Researcher: This site on the preprotein translocase subunit SecB from Bifidobacterium mixes acidic, basic and greasy side chains, so a nanobody must cover nonpolar surface without stranding charges away from water.

The target is: MTERNLVSQFRQTESSASVKWLGADDDDVRYAMRVNFATSPTNTKSSHTLLLKTTVAFIRYSSVDELDKQSDSAIDAESVFFVEATTAEANAYELVAELWPVIRWAVLTQVNLLGKDMSRWLPVRISATDIVAD

The starting nanobody is: QVQLQESGGGLVQAGGSLRLSCAASGSFSRNTILGWYRQAPGKQRELVAVIFFDWFDYADSVKGRFTISRDNAKNTVYLQMDSLRPEDTAVYYCNAKDLQLNGRRYWGQGTQVTVSS

A model of the two together, with the target as the first chain:
Amino acid sequence: MTERNLVSQFRQTESSASVKWLGADDDDVRYAMRVNFATSPTNTKSSHTLLLKTTVAFIRYSSVDELDKQSDSAIDAESVFFVEATTAEANAYELVAELWPVIRWAVLTQVNLLGKDMSRWLPVRISATDIVAD
Amino acid sequence: QVQLQESGGGLVQAGGSLRLSCAASGSFSRNTILGWYRQAPGKQRELVAVIFFDWFDYADSVKGRFTISRDNAKNTVYLQMDSLRPEDTAVYYCNAKDLQLNGRRYWGQGTQVTVSS
Repeated sequence: MTERNLVSQFRQTESSASVKWLGADDDDVRYAMRVNFATSPTNTKSSHTLLLKTTVAFIRYSSVDELDKQSDSAIDAESVFFVEATTAEANAYELVAELWPVIRWAVLTQVNLLGKDMSRWLPVRISATDIVAD
Repeated sequence: QVQLQESGGGLVQAGGSLRLSCAASGSFSRNTILGWYRQAPGKQRELVAVIFFDWFDYADSVKGRFTISRDNAKNTVYLQMDSLRPEDTAVYYCNAKDLQLNGRRYWGQGTQVTVSS
């Protein structure tokens, strides 16, 4: 059963990543993720278009106690998409969730170019409650 | 905003068991650390146990005696306390740390556990 989409067109306009943790990862290391977004108007003057910037931070930890005490990112990635929404009043949280498969691919591709395979730490699906506006 | 409510505290003899529950008023993000802290009179609040996905850690003083667990369907975290000792007497607080909200912490009001000798 097909649900109505919030996005009629999209394309990536910017992509970047950085690795802050330079040491080796032991088998006990895990990553949590933090997803943030920001929107801005486009230069097309259409109320149906926006720039959607998504930032993903990977937080390295080797115990829950460590993560409870400190949650600085070890790997950051961001992607900017030009988005044409199906309505002028599209909810940005739902746009990120709908585009998540493409955003996830973009993020994983960028961090992979830096020698990091983060696919097991970035879920295939997210919900609006997993996403924070900047 | 998430609200946390503890239950299950009470008076128990040394060697006994209690099970604490902490119910949440809403759903947590997948990136939320849940845990139990305790504060005895005249002491600082201390970590007892934390859980994140399928990983957990305990304070050394409770290892082997306490077990943290979570029921995602009920939005509830539990602390099973076995082989209780008088030094476990404290107010026990439920805590959530939401990594998506920059590590914002939510606390329950606490539940008293008293272990008599």

Modeller: Numbering is sequential along each chain, without an antibody scheme. Every complex is modelled, so structures and binding outcomes alike are predictions, not measurements.

Researcher: What do the binder mutations p.Arg30Met and p.Lys97Arg do in the first round?

Modeller: Predicted affinity is far lower. Binder Arg30 originally forms a salt bridge with target Asp130, while Lys97 hydrogen-bonds to the backbone of target Leu67 and Asp68. Methionine cannot keep that bridge, but the variant has no reliable placement, so the cause is uncertain.

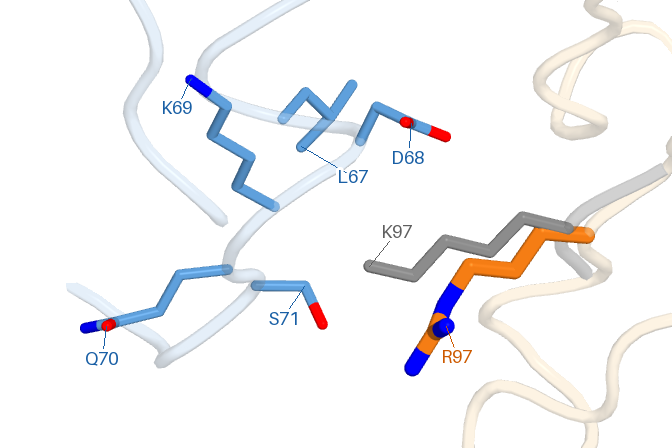
Here p.Lys97Arg is overlaid on the earlier pose near target Leu67 and Asp68, with the old side chain gray, the new orange and the target blue. Each close-up shows one of several predicted models, with close polar atoms joined by dashes; the description keeps to bonds found in a majority of the models.

Researcher: And p.Phe52Gln with p.Gly103Asn?

Modeller: They are expected to hurt. Binder Phe52 rests against target Ala32, Tyr61, Val64 and Leu67. In a shifted pose, glutamine instead bonds to the backbone of target Met33, and binder Asn103 meets target Ser71. These gains may not repay the lost packing here.

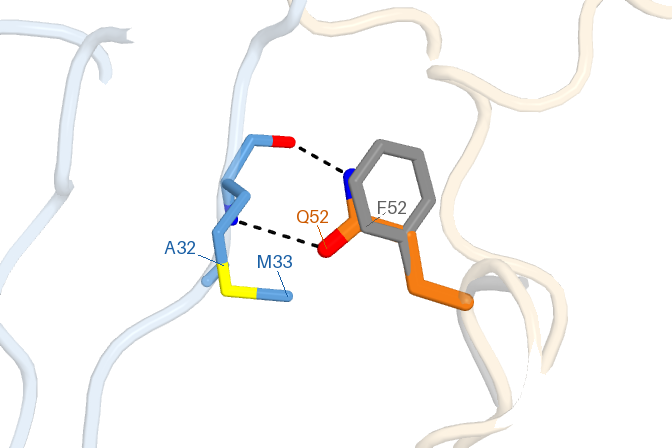
The old binder is overlaid on the new pose to show p.Phe52Gln beside target Ala32 and Met33.

Researcher: What about p.Asp57Phe and p.Leu99Arg?

Modeller: Predicted affinity falls steeply. Binder Asp57 originally bonds to the backbone of target Val64 and Asp65, and Leu99 touches target Leu67. Swapping polar and greasy character could disturb both, though the variant's pose is too uncertain to tell.

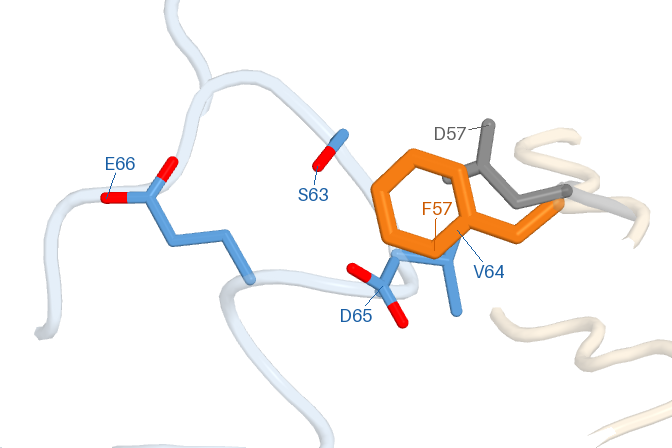
Overlaid on the earlier pose, p.Asp57Phe appears near target Val64 and Asp65.

Researcher: How do p.Trp55Asp and p.Asp57Ser fare?

Modeller: Predicted affinity is higher, making this the running best. In the binder's CDR2, Trp55's broad packing gives way to an aspartate that pairs with target Arg30, replacing binder Asp54 in that role, and bonds to target Tyr61. Binder Ser57 keeps the backbone bonds and adds a hydrogen bond to target Asp65, plausibly also easing repulsion between acids. Neither mutation can take sole credit.

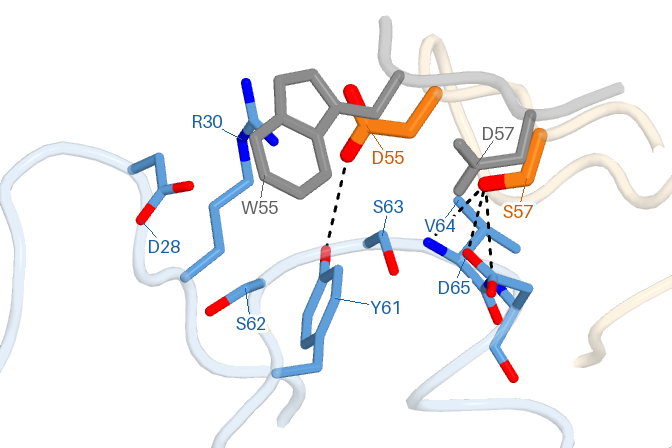
Mutations p.Trp55Asp and p.Asp57Ser are shown with target Arg30, Tyr61, Val64 and Asp65.

Researcher: On that design, what of p.Phe52Gln and p.Gln100Leu?

Modeller: They are expected to hurt badly, and no dependable pose emerges. Leucine's side chain cannot reproduce binder Gln100's hydrogen bonds to the backbone of target Val35 and Asp130, which may compound the loss of Phe52's ring.

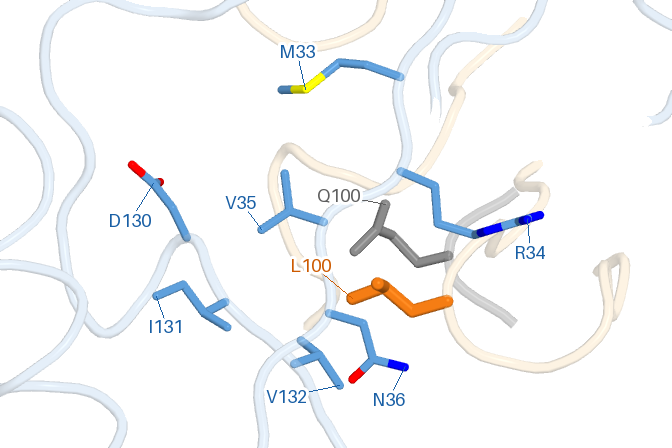
Target Arg34, Val35 and Asp130 are drawn around p.Gln100Leu.

Researcher: And p.Phe52Gln with p.Lys97Arg?

Modeller: Predicted affinity is about unchanged, so neither is kept. The pose shifts, with binder Gln52 bonding to the target backbone at Met33, and Arg97 at Leu67 and Gln70. Binder Ile33 and Val50 lose contacts with the target helix, perhaps cancelling the gains.

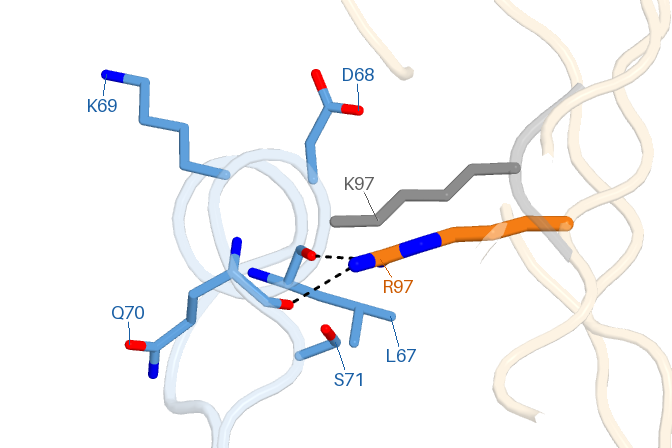
This view shows p.Lys97Arg beside target Leu67, Asp68 and Gln70.

Researcher: Suppose p.Phe52Gln comes with p.Phe28Ile?

Modeller: Predicted affinity is much lower. Binder Gln52 again reaches target Met33 as the pose moves and helix packing is lost. Binder position 28 makes no lasting target contact with either side chain, so the contacts leave the size of the drop unexplained.

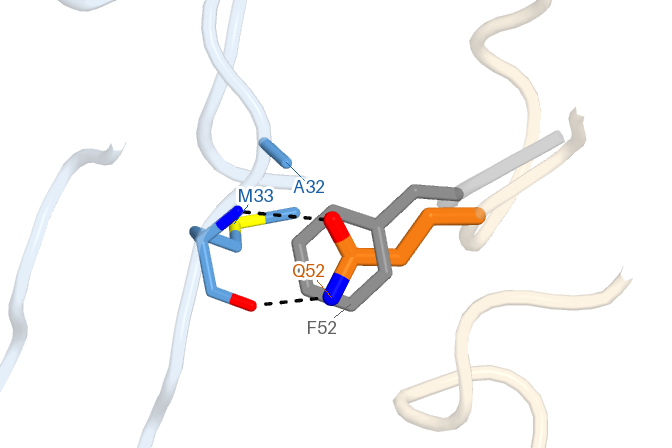
Target Ala32 and Met33 accompany p.Phe52Gln, with the old binder overlaid on the new pose.

Researcher: What happens with p.Gln100Glu and p.Leu101Ile in CDR3?

Modeller: Expect them to hurt greatly. Binder Glu100 loses glutamine's bonds to the target backbone, possibly because glutamate cannot donate hydrogen bonds, and binder Asn102 releases target Arg34. Position 101 only grazes the target before and after.

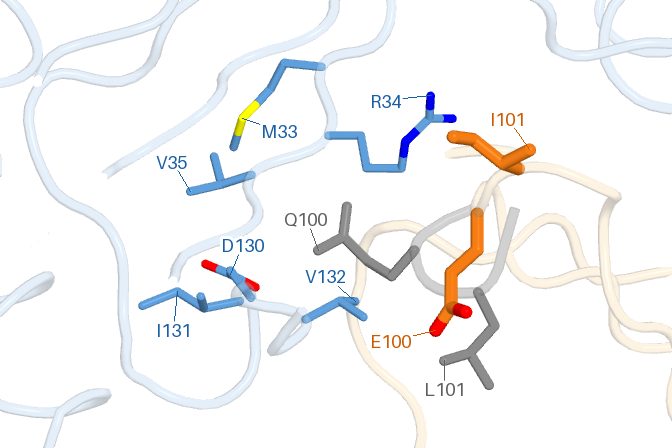
Mutations p.Gln100Glu and p.Leu101Ile appear with target Arg34, Val35, Asp130 and Val132.

Researcher: How about p.Asn31Gln and p.Asp55Gly?

Modeller: They are expected to help, and both enter the running best. The longer binder Gln31 keeps its bond to target Met33's backbone and adds packing there. Gly55 gives up aspartate's polar contacts, but binder Asp54 resumes the salt bridge with target Arg30, which may cushion that loss.

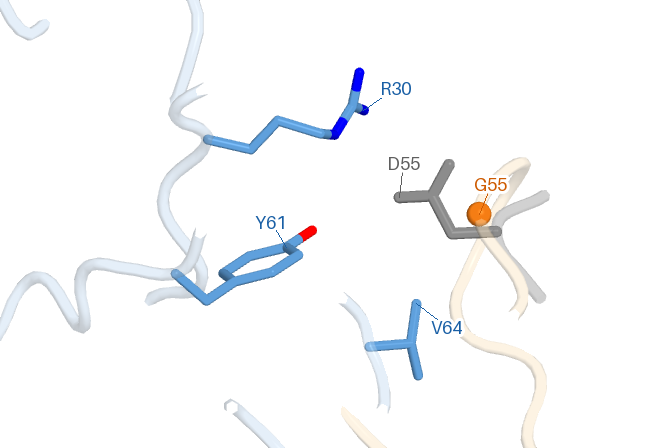
Target Arg30, Tyr61 and Val64 frame p.Asp55Gly.

Researcher: From there, p.Ser57Asp and p.Gln100Leu?

Modeller: Predicted affinity drops sharply. Binder Asp57 loses serine's extra bond to target Asp65 and puts two acids together. Binder Leu100 still touches target Arg34 but forfeits bonds to the target backbone at Met33 and Val35. Either could contribute.

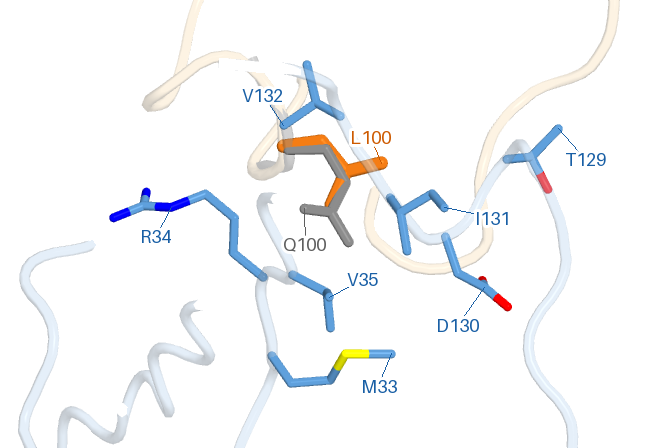
Here p.Gln100Leu is drawn with target Met33, Arg34, Val35 and Asp130.

Researcher: What do p.Phe52Gln and p.Lys97Arg do on this background?

Modeller: Predicted affinity is higher, and both are carried forward. Binder Gln52 trades aromatic packing for a bond to target Met33's backbone while touching Ala32 and Met33. Arg97 holds the backbone of target Leu67 but lets go of Asp68. As the pose shifts, binder Gln31 moves from target Met33 to Val35. This pair was neutral earlier, so its benefit seems to depend on binder Gln31, Gly55 or both.

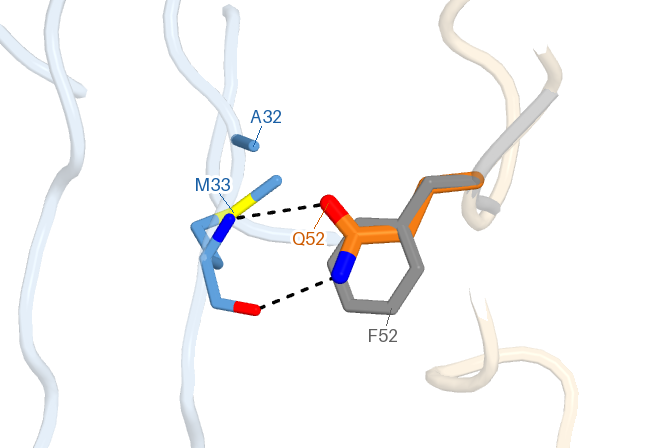
With the old binder overlaid on the new pose, p.Phe52Gln sits by target Ala32 and Met33.

Researcher: And p.Gln31Asn with p.Gln100Leu?

Modeller: Predicted affinity is far lower. The shorter binder Asn31 touches target Pro123 instead of bonding to the backbone of Val35 and Asp130. Leu100 packs against target Met33 and Val35, where glutamine had only glancing contacts, but the pose moves and binder Arg30 loses its salt bridge. Disrupted CDR1 contacts are a plausible cause.

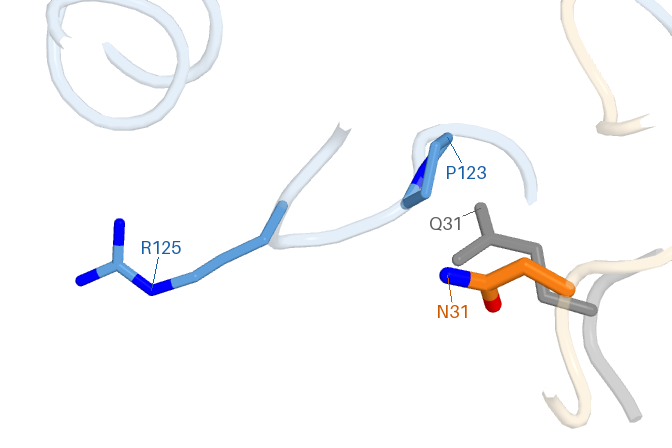
Target Pro123 and Arg125 are shown with p.Gln31Asn, the old binder overlaid on the new pose.

Researcher: What follows from p.Arg30Ser and p.Leu99Val?

Modeller: They are expected to hurt considerably. Binder Ser30 hydrogen-bonds to target Asp130 but lacks arginine's charge pairing and its bond to target Arg125's backbone. Val99 still touches target Arg34, without leucine's backbone bond. The new bonds apparently cannot compensate.

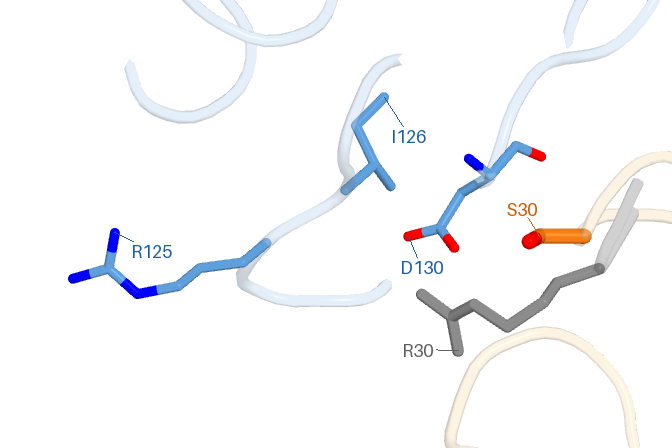
This view shows p.Arg30Ser with target Arg125, Ile126 and Asp130.

Researcher: What about p.Ser29Lys and p.Gln52Leu?

Modeller: Predicted affinity is much lower. In the running best, binder Ser29 and Gln52 bond to the target backbone at Asp130 and Met33, respectively. Lysine may fit poorly and leucine lacks the amide, but without a trustworthy pose this remains inference.

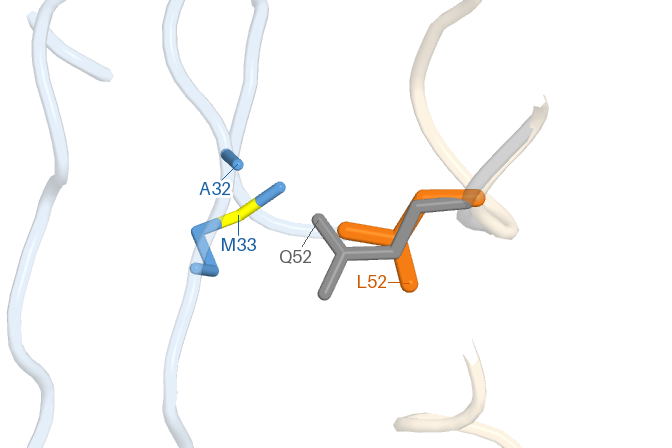
Overlaid on the earlier pose, p.Gln52Leu lies near target Ala32 and Met33.

Researcher: How do p.Leu99Ile and p.Arg105Tyr compare?

Modeller: They lower predicted affinity greatly. Binder Ile99 adds packing against target Ala32 and Ile59, but Tyr105 only brushes target Asp68, losing arginine's salt bridge and backbone bond. Binder Arg97 picks up a bridge to that aspartate, seemingly not enough.

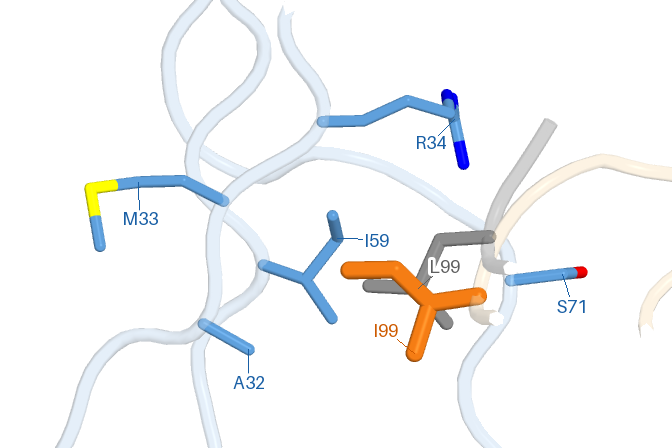
Target Ala32, Arg34 and Ile59 surround p.Leu99Ile.

Researcher: And p.Arg30Gly with p.Phe53Leu?

Modeller: They are expected to hurt severely. Binder Gly30 offers target Asp130 only a backbone bond, while Leu53 preserves packing against target Pro123 and Asp130 and adds Met33. That suggests the missing arginine matters, although no round isolates it.

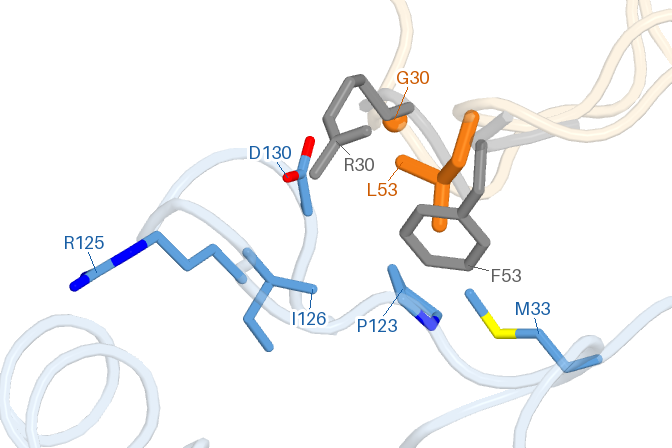
Mutations p.Phe53Leu and p.Arg30Gly appear with target Met33, Pro123, Arg125 and Asp130.

Researcher: Which design is best overall?

Modeller: The one carrying p.Asn31Gln, p.Phe52Gln, p.Trp55Gly, p.Asp57Ser and p.Lys97Arg, with a confidently modelled interface and far higher predicted affinity than the start.

Its sequence is: QVQLQESGGGLVQAGGSLRLSCAASGSFSRQTILGWYRQAPGKQRELVAVIQFDGFSYADSVKGRFTISRDNAKNTVYLQMDSLRPEDTAVYYCNARDLQLNGRRYWGQGTQVTVSS

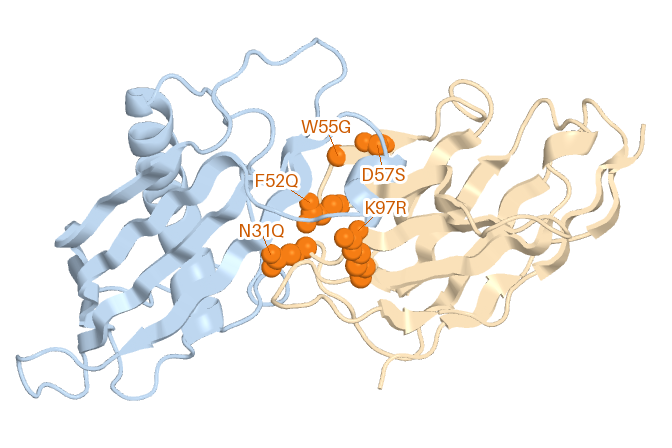
The whole final complex shows the target in pale blue, the binder in pale orange and side chains differing from the start as orange spheres.

Researcher: What does this target want from a binder?

Modeller: The predictions favor arginines at binder positions 30 and 105, pairing with target Asp130 and Asp68. They favor hydrogen-bonding side chains facing the target backbone: binder Ser29, Gln31, Gln52 and Arg97 reach target Asp130, Val35, Met33 and Leu67, respectively. Small, polar binder Ser57 ends up bonding to target Arg30 and Tyr61, while binder Phe53 and Leu99 supply packing against target Pro123 and Arg34.

They disfavor removing those two arginines, restoring an acid at binder position 57, or replacing binder Gln100 with leucine or glutamate. Since the mutations come in pairs, these preferences depend on context: Gln52 is expected to help only in the combination with Arg97, Gln31 and Gly55.